The target is 6-phosphogluconolactonase from Verrucomicrobiota.

Target sequence: MKEVRYRAQVFKNPAYLGSSAARQWFEAVKVLKDNQPFNVALSGGRIAAPFLQEASALFGKSPDLLKRLNIFWADERCVGPEHPDSNHAMFQENFANPVSFPDSRVFRFRGEDDPDKAAKSMASTLKVKLPLNSRGVPIFDLIFLGMGEDGHVASLFPENMAEDLMRSDRHVFQVVASKPPPQRLTLSYDVLEASKHVWALISGAGKETALRESIGHHGQTPFARVIQARVHTEILTDIAIHDSV

Starting minibinder sequence: MIEEDDLEDPIDLVVFDKDEDTNLVRVIVLRPVKGEPYLLIYPVDVPEEDLDDFLENPKKYLN

Predicted structure:
Amino acid sequence: MKEVRYRAQVFKNPAYLGSSAARQWFEAVKVLKDNQPFNVALSGGRIAAPFLQEASALFGKSPDLLKRLNIFWADERCVGPEHPDSNHAMFQENFANPVSFPDSRVFRFRGEDDPDKAAKSMASTLKVKLPLNSRGVPIFDLIFLGMGEDGHVASLFPENMAEDLMRSDRHVFQVVASKPPPQRLTLSYDVLEASKHVWALISGAGKETALRESIGHHGQTPFARVIQARVHTEILTDIAIHDSV
Amino acid sequence: MIEEDDLEDPIDLVVFDKDEDTNLVRVIVLRPVKGEPYLLIYPVDVPEEDLDDFLENPKKYLN
């Protein structure tokens, strides 16, 4: 049989999804050699808060592992870092504040700045902070993705896929989304492809159709594109795709 | 991470789609993981001529 491009872990509820994702992240950091940093990109979404709370509790008990984390994002809303719609604000509240995580290891998108300048600034930061592959693409240890009801990941939307693929060598760019807040900053497809690991945390009603399309042979969603471009993608979800009962 | 010995027998098989170029049918296999609160789901691409036998006897084809 062919090697599979994904596996999915299906949990009964968002709480088990969140706690298991946090535990698996903690264990992935734990197996690194001494003093090696762990470069991770986070996403938002409803699952992000409970997942981050559990991760904060785990890493808070292990200062030697906590100090290895460098925090980035897969995408961000073009709002201030304390705005309720900010992915950075969610991280501060649910992870950083409980453990006094230092700002010096948080590499946020500057959502308050001009979007094109913010995108270029982050692209430069990635090239300085991360190892690069042979094509000059920054390599994360792990990218956490959510998925939208349309199958978008990060802020890579189905209607923009052709354009986003053509500009993927920018590594970071701005997008105008149809949902508020409309201005977004996103990692490119190339960066999602180049990551050592990609774990998609997919929770909530309304996402089943996009998930089922994304995991078939002929999926056309942005998430399908990521799965098809990578050797392996891990999915953690509370969506039962076997709902024939 | 997850080994065959960690898995229980499949509880469901979901026929998804076929790759017309290879005639492989994608079947999604659902298996409980021993001692864990979740199911493991993964695709198995099965030759169309074997699909009925796979659905009847999935363990025959799984490693």

All structures and effects on binding described here are inferred by computation, and none has been measured.

## Round 1: Val14Glu

The binder's Val14, in its first strand, rests against the target's His242. What does Val14Glu do? It is predicted to be tolerated, with no clear change, so the starting sequence remains the working design. Glu14 keeps that contact, forms a salt bridge with target Arg212 and hydrogen-bonds to the backbone of target Asp243, whose nearby negative charge may cancel the gains.

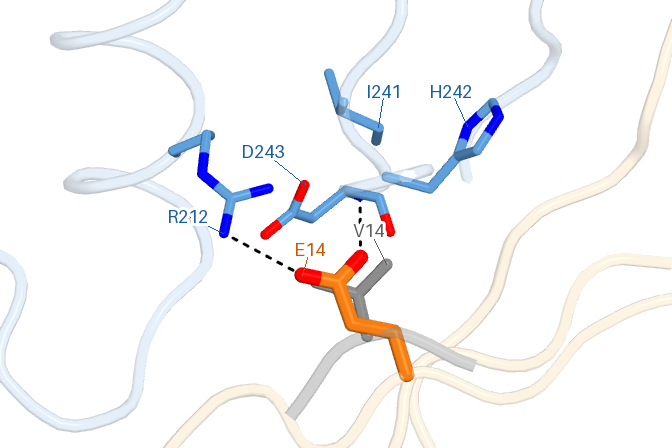
Val14Glu, with the old side chain in gray, the new one in orange, and target Arg212, Ile241, His242 and Asp243 in blue. Dashes in these pictures mark polar contacts in a single prediction; the text counts only contacts that most of the models share.

## Round 2: Phe16Leu

Binder Phe16 lies against target Arg212, Ile215 and Gly216. Can a smaller hydrophobic residue stand in, as in Phe16Leu? The predicted effect is strongly negative. No reliable bound arrangement emerges, perhaps because this design depends on the ring's broad contact.

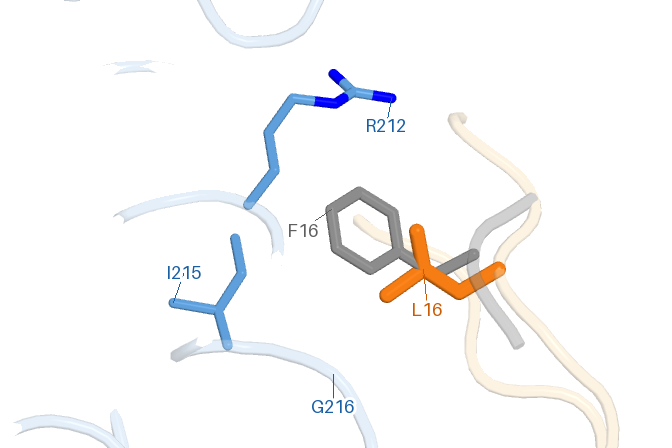
Phe16Leu overlaid on the earlier pose, beside target Arg212, Ile215 and Gly216.

## Round 3: Arg26Leu

In the binder's second strand, Arg26 hydrogen-bonds to the backbone of target Ile215 and touches His217. What follows from Arg26Leu? It is expected to hurt, and arginine stays. The binder's placement becomes uncertain, plausibly because leucine's side chain cannot supply that hydrogen bond.

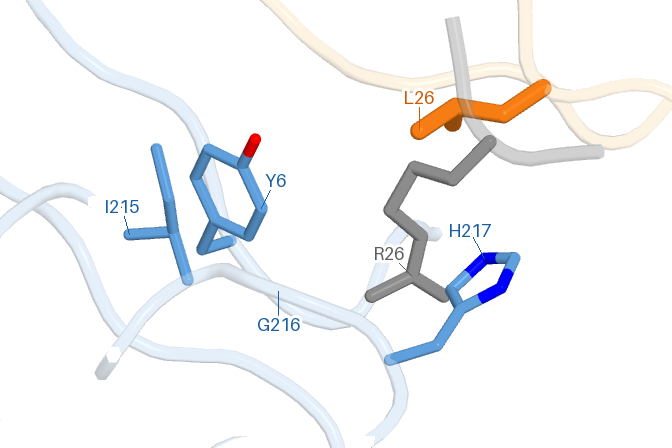
Arg26Leu near target Tyr6, Ile215, Gly216 and His217.

## Round 4: Leu39Glu

Leu39, in the binder's third strand, pairs backbone to backbone with target Val10. Does a side-chain change like Leu39Glu matter? It is predicted to be very damaging. No convincing complex forms, possibly because glutamate, charged and a poorer strand former, unsettles the pairing.

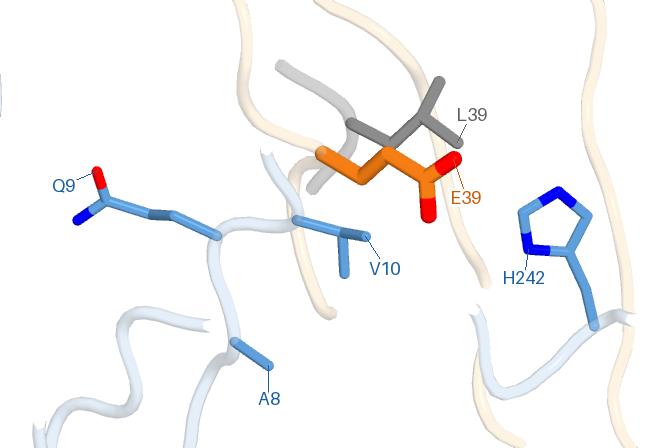
Leu39Glu overlaid on the earlier pose, near target Ala8, Gln9, Val10 and His242.

## Round 5: Asp12Tyr and Leu39Glu

Binder Asp12 only grazes target His242, while Leu39 pairs with target Val10. What if Asp12Tyr accompanies Leu39Glu? Together they are predicted to impair binding severely. The binder again lacks a dependable position, and Glu39 alone could account for that.

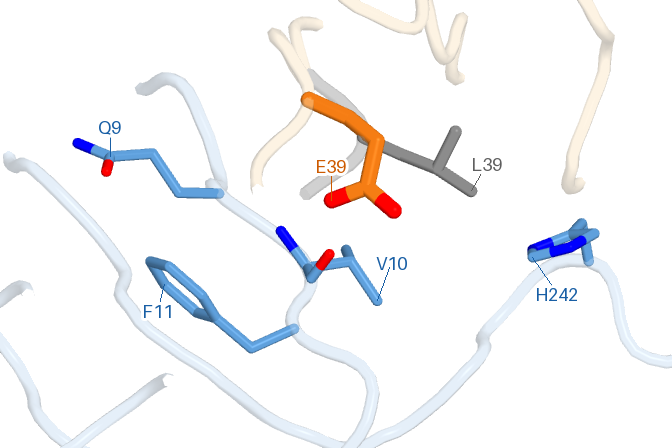
Leu39Glu from the double mutant, placed on the earlier pose by target Gln9, Val10 and Phe11.

## Round 6: Asp12Ile and Asp19Glu

Binder Asp19 touches target His217, and Asp12 skims target His242. How do Asp12Ile and Asp19Glu fare together? They are expected to hurt badly, so the working design is still the starting one. With no trustworthy pose and neither mutation tested alone, the cause stays open.

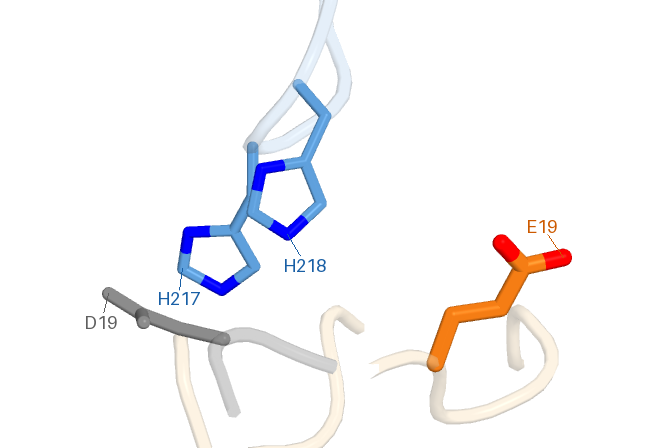
Asp19Glu superimposed on the earlier pose, beside target His217 and His218.

## Round 7: Ile41Tyr

Binder Ile41 pairs with the backbone of target Ala8 and nestles against Ala8, Val10 and Ile241. Is there room for Ile41Tyr? The mutation is predicted to improve binding and enters the working design. Tyr41 keeps the same partners, so the contacts alone do not explain the gain, though the ring may cover this hydrophobic patch more fully.

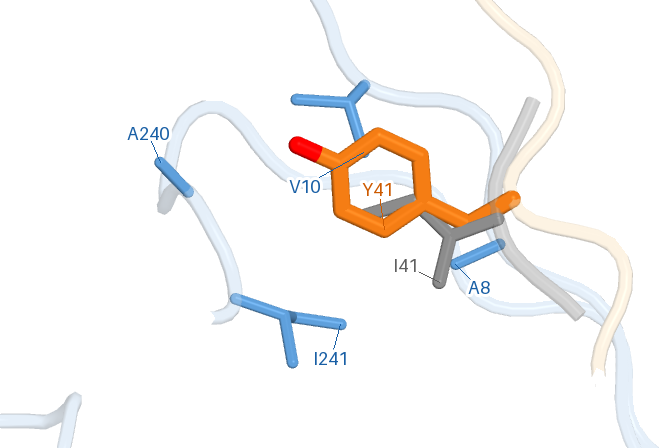
Ile41Tyr against target Ala8, Val10, Ala240 and Ile241.

## Round 8: Asp45Lys

Binder Asp45 hydrogen-bonds to target His217. What happens when Asp45Lys reverses the charge? The predicted effect is sharply negative, and aspartate stays. The binder has no well-defined placement, perhaps because this spot suits a short hydrogen-bond acceptor better than a long, positive donor.

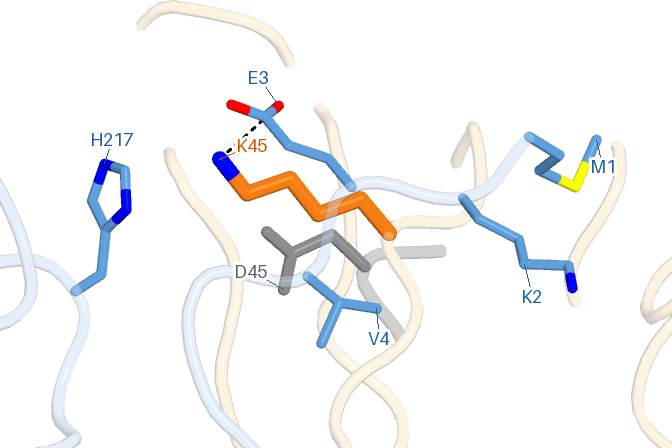
Asp45Lys near target Met1, Lys2, Glu3, Val4 and His217.

## Round 9: Phe16Leu

With Tyr41 in place, binder Phe16 still contacts target Arg212, Ile215 and Gly216. What does Phe16Leu do here? It is predicted to be advantageous and is carried forward.

Leu16 retains target Arg212 and Ile215, and binder Asp17 gains a hydrogen bond to the backbone of target His218. Binder Ile28 trades target Ile241 for Tyr6, while binder Tyr42 leaves target Arg7. Only Ile41Tyr separates this from round 2, so a mutation's predicted effect can reverse with one change elsewhere.

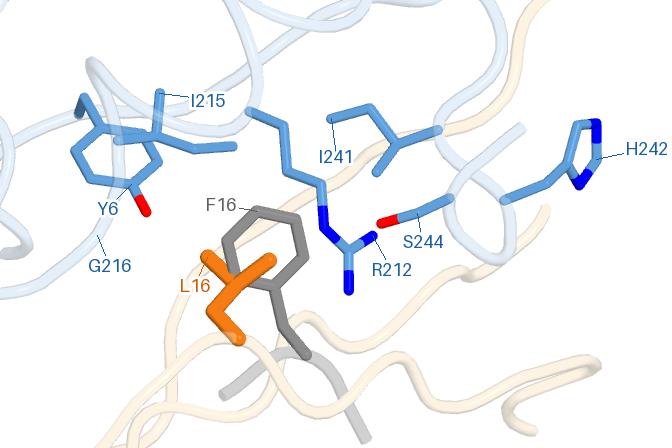
Phe16Leu among target Tyr6, Arg212, Ile215, Gly216 and Ile241.

## Round 10: Leu24Tyr

The backbone of binder Leu24 hydrogen-bonds to target His217. Would Leu24Tyr make a difference? It is predicted to impair binding and is dropped. Tyr24 loses the bond and hardly reaches His217, suggesting that the ring displaces the local backbone.

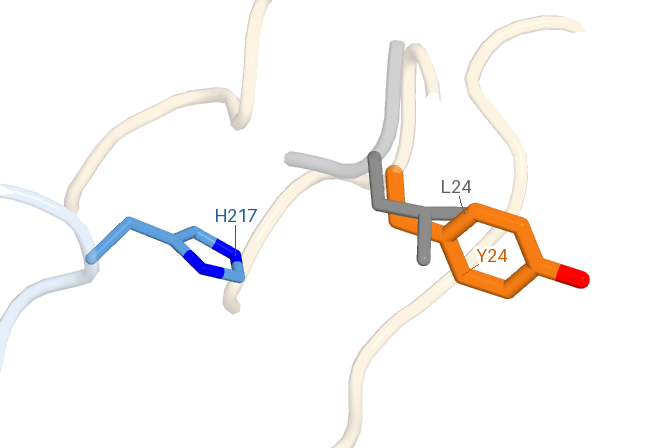
Leu24Tyr beside target His217.

## Round 11: Leu16Glu

Binder Leu16 sits against target Arg212 and Ile215. How does Leu16Glu suit those neighbors? It is expected to hurt greatly, so leucine stays. Glu16 finds no lasting contact, the binder shifts, and its Asp17 loses target Gly216 and His217. New contacts elsewhere do not compensate. The position seems to need hydrophobic packing despite the nearby arginine.

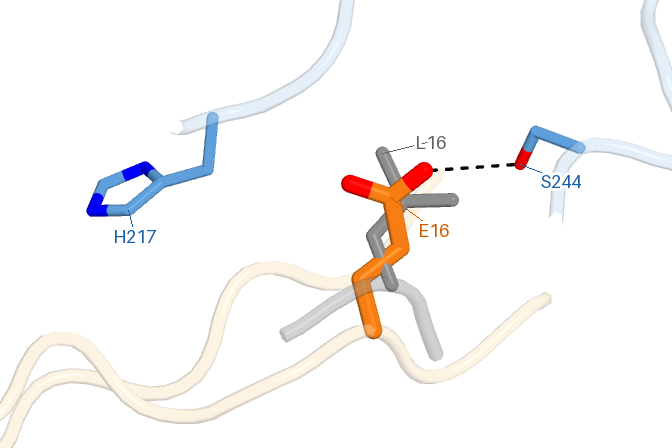
Leu16Glu with the old binder laid onto the new pose, showing target His217 and Ser244.

## Round 12: Leu30Tyr and Tyr38Phe

Binder Leu30 has no consistent partner in the working design, while Tyr38, in a loop, lies on target Gln9 and Phe11. What comes of Leu30Tyr with Tyr38Phe? The predicted effect is positive, and both are kept.

Tyr30 hydrogen-bonds to the backbone of target Ile241, and Phe38 preserves the old contacts. Binder Ile2, Val14 and Leu40 also pick up target Arg7, Asp243 and Gln9, respectively. Tyr30's bond is a plausible contributor, but neither mutation is isolated.

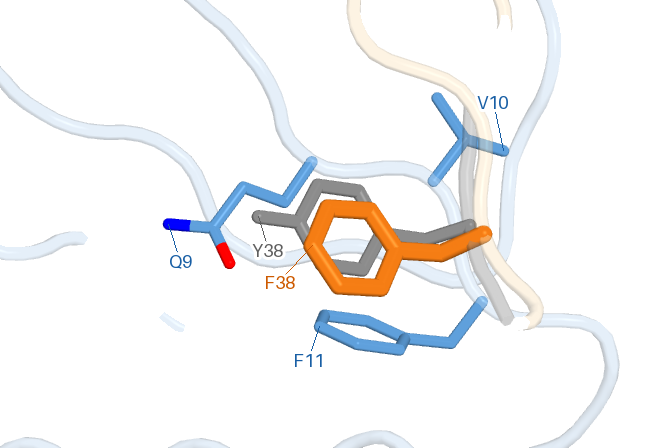
Tyr38Phe against target Gln9, Val10 and Phe11.

## Round 13: Glu3Thr and Val14Glu

Binder Glu3 makes no regular contact, and Val14 now touches target Asp243. How does Glu3Thr combine with Val14Glu? The pair is predicted to be damaging and is set aside. Thr3 stays unengaged, while Glu14 touches target His242 and again forms a salt bridge with Arg212. Either mutation could be responsible, but a new salt bridge evidently guarantees no gain.

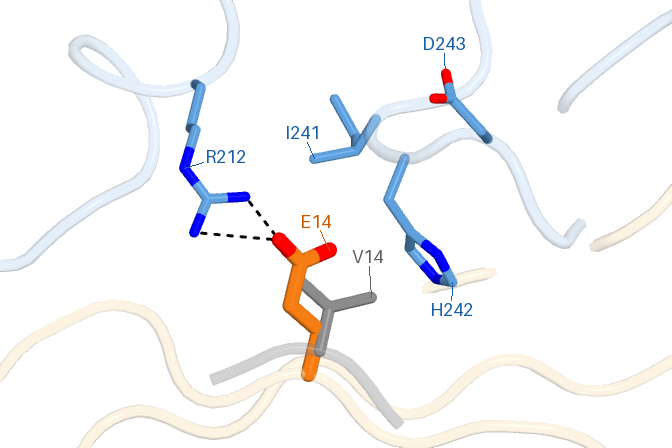
Val14Glu among target Arg212, Ile241, His242 and Asp243.

## Round 14: Phe38Tyr, Leu39Val and Tyr41Gly

Binder Phe38 touches target Gln9 and Phe11, and Leu39 pairs with target Val10. Binder Tyr41 pairs with target Ala8 and covers Ala8, Val10, Ile215 and Ile241. What do Phe38Tyr, Leu39Val and Tyr41Gly do together? They are expected to help, and all three join the working design.

The backbone pairing and position 38's contacts survive, though Gly41 gives up the side-chain packing. Binder Tyr30, Pro37 and Pro43 gain target Val10, Phe11 and Val4, respectively, while the contacts that Ile2, Val14 and Leu40 gained in round 12 disappear. Valine may favor the strand and glycine may make room for Tyr30, but the credit cannot be divided.

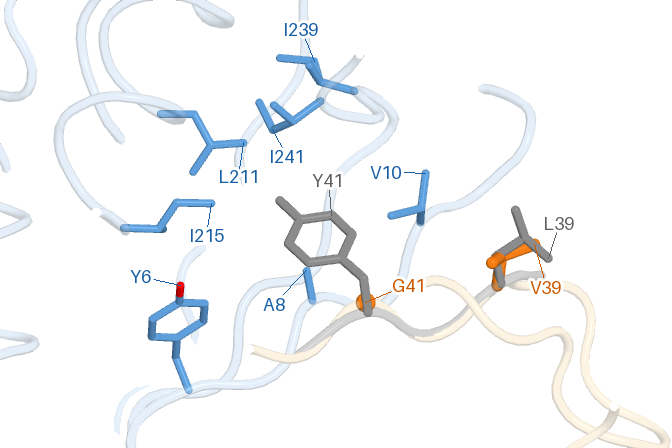
Tyr41Gly and Leu39Val near target Tyr6, Ala8, Val10, Ile215 and Ile241.

## Round 15: Pro37Leu

The binder's loop residue Pro37 leans on target Phe11. What should we expect of Pro37Leu? It is predicted to impair binding heavily, and proline stays. No credible pose results, possibly because proline's rigidity shapes the approach to the third strand.

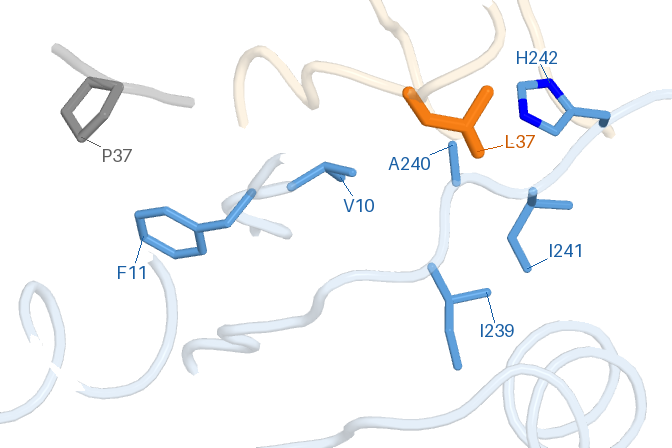
Pro37Leu overlaid on the earlier pose, near target Val10, Phe11 and Ile239 to His242.

## Round 16: Val14Leu, Lys18Arg and Pro43Ile

Binder Val14 now touches target Ile241 and His242, Lys18 bonds through its backbone to target His218, and Pro43 meets target Val4 and Tyr6. How do Val14Leu, Lys18Arg and Pro43Ile fare? Their predicted effect is strongly negative, and none is kept.

Leu14 moves to target Arg212, Arg18 keeps the backbone bond, and Ile43 loses target Val4. Despite some gains elsewhere, binder Ile28 and Tyr30 lose target Tyr6 and Val10. A looser fit along that target strand may explain the result, with no single mutation identifiable as the cause.

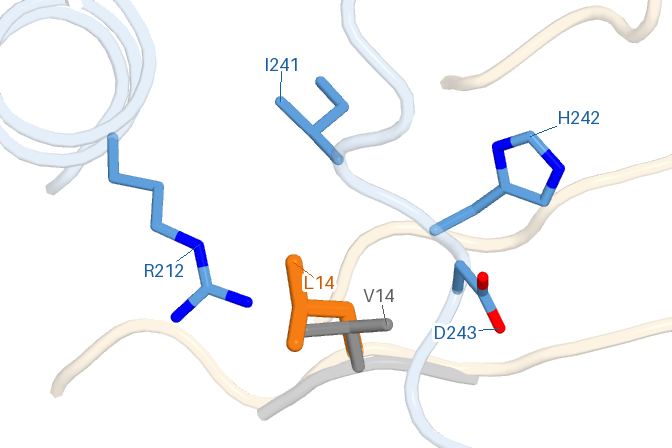
Val14Leu beside target Arg212, Ile241, His242 and Asp243.

## Round 17: Asp45Tyr

Binder Asp45 now only brushes target His217. Does Asp45Tyr matter? It is predicted to be highly damaging and is discarded. The binder cannot be placed reliably, which so faint a contact does not explain. As with lysine, added bulk may be the difficulty.

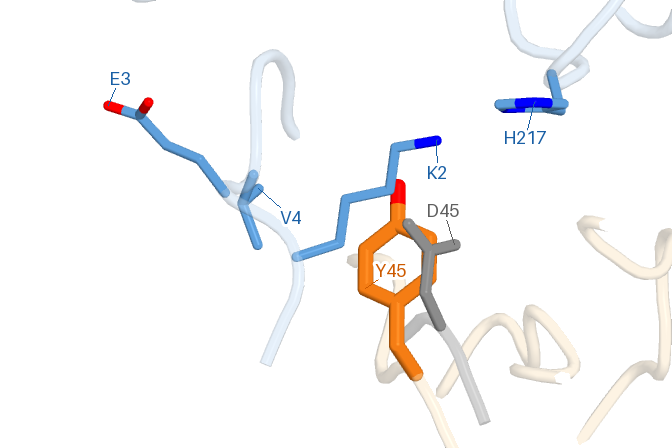
Asp45Tyr near target Lys2, Glu3, Val4 and His217.

## Round 18: Asp19Leu and Tyr30Arg

Binder Asp19 contacts target His217, while Tyr30 touches target Val10 and bonds to the backbone of Ile241. What results from Asp19Leu with Tyr30Arg? The pair is expected to hurt severely, leaving the working design unchanged.

Leu19 still meets target His217, but Arg30 scarcely reaches target Ala240 and Ile241. His217 gains a hydrogen bond with binder Asp45 and loses one with binder Leu24. Losing Tyr30's contacts is a plausible cause, though Asp19Leu may share the blame.

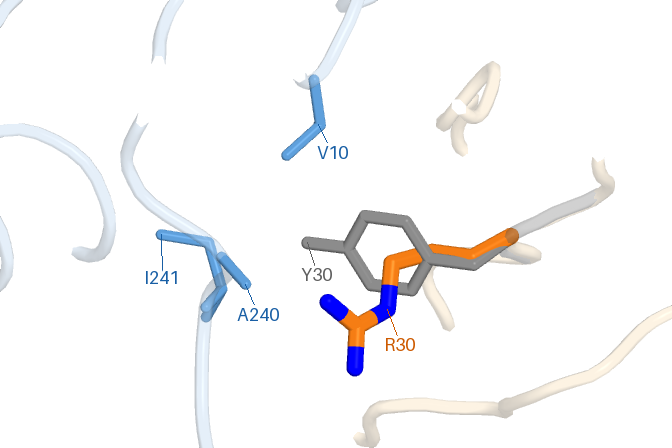
Tyr30Arg beside target Val10, Ala240 and Ile241.

## What does this target want?

The best design overall carries Phe16Leu, Leu30Tyr, Leu39Val and Ile41Gly, which together are predicted to improve binding greatly over the start.

Final sequence: MIEEDDLEDPIDLVVLDKDEDTNLVRVIVYRPVKGEPYVLGYPVDVPEEDLDDFLENPKKYLN

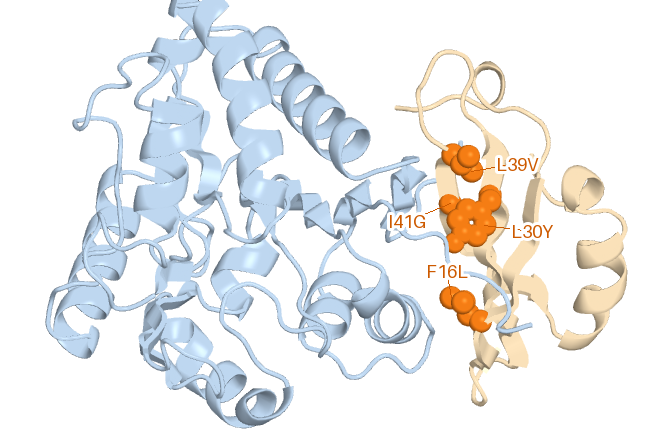
The final complex, with the target pale blue, the binder pale orange and the side chains that differ from the start as orange spheres.

The predictions favor a binder whose positions 39 and 41 pair through their backbones with target Val10 and Ala8. Position 39 suits leucine or valine, and 41 can be glycine, at least alongside Tyr30 and Val39. Around them, the favored design keeps Pro37 and an aromatic residue at 38 against target Phe11, Pro43 against target Val4 and Tyr6, and Tyr30 spanning target Val10 and Ile241.

Along target Arg212 to His218, the predictions favor a hydrophobic residue at binder position 16, with leucine preferred only after position 41 changes. They also favor preserving the hydrogen bonds of binder Asp17, Lys18, Leu24 and Arg26. They argue against glutamate at 16 or 39, tyrosine at 24, leucine at 26 or 37, and lysine or tyrosine in place of Asp45.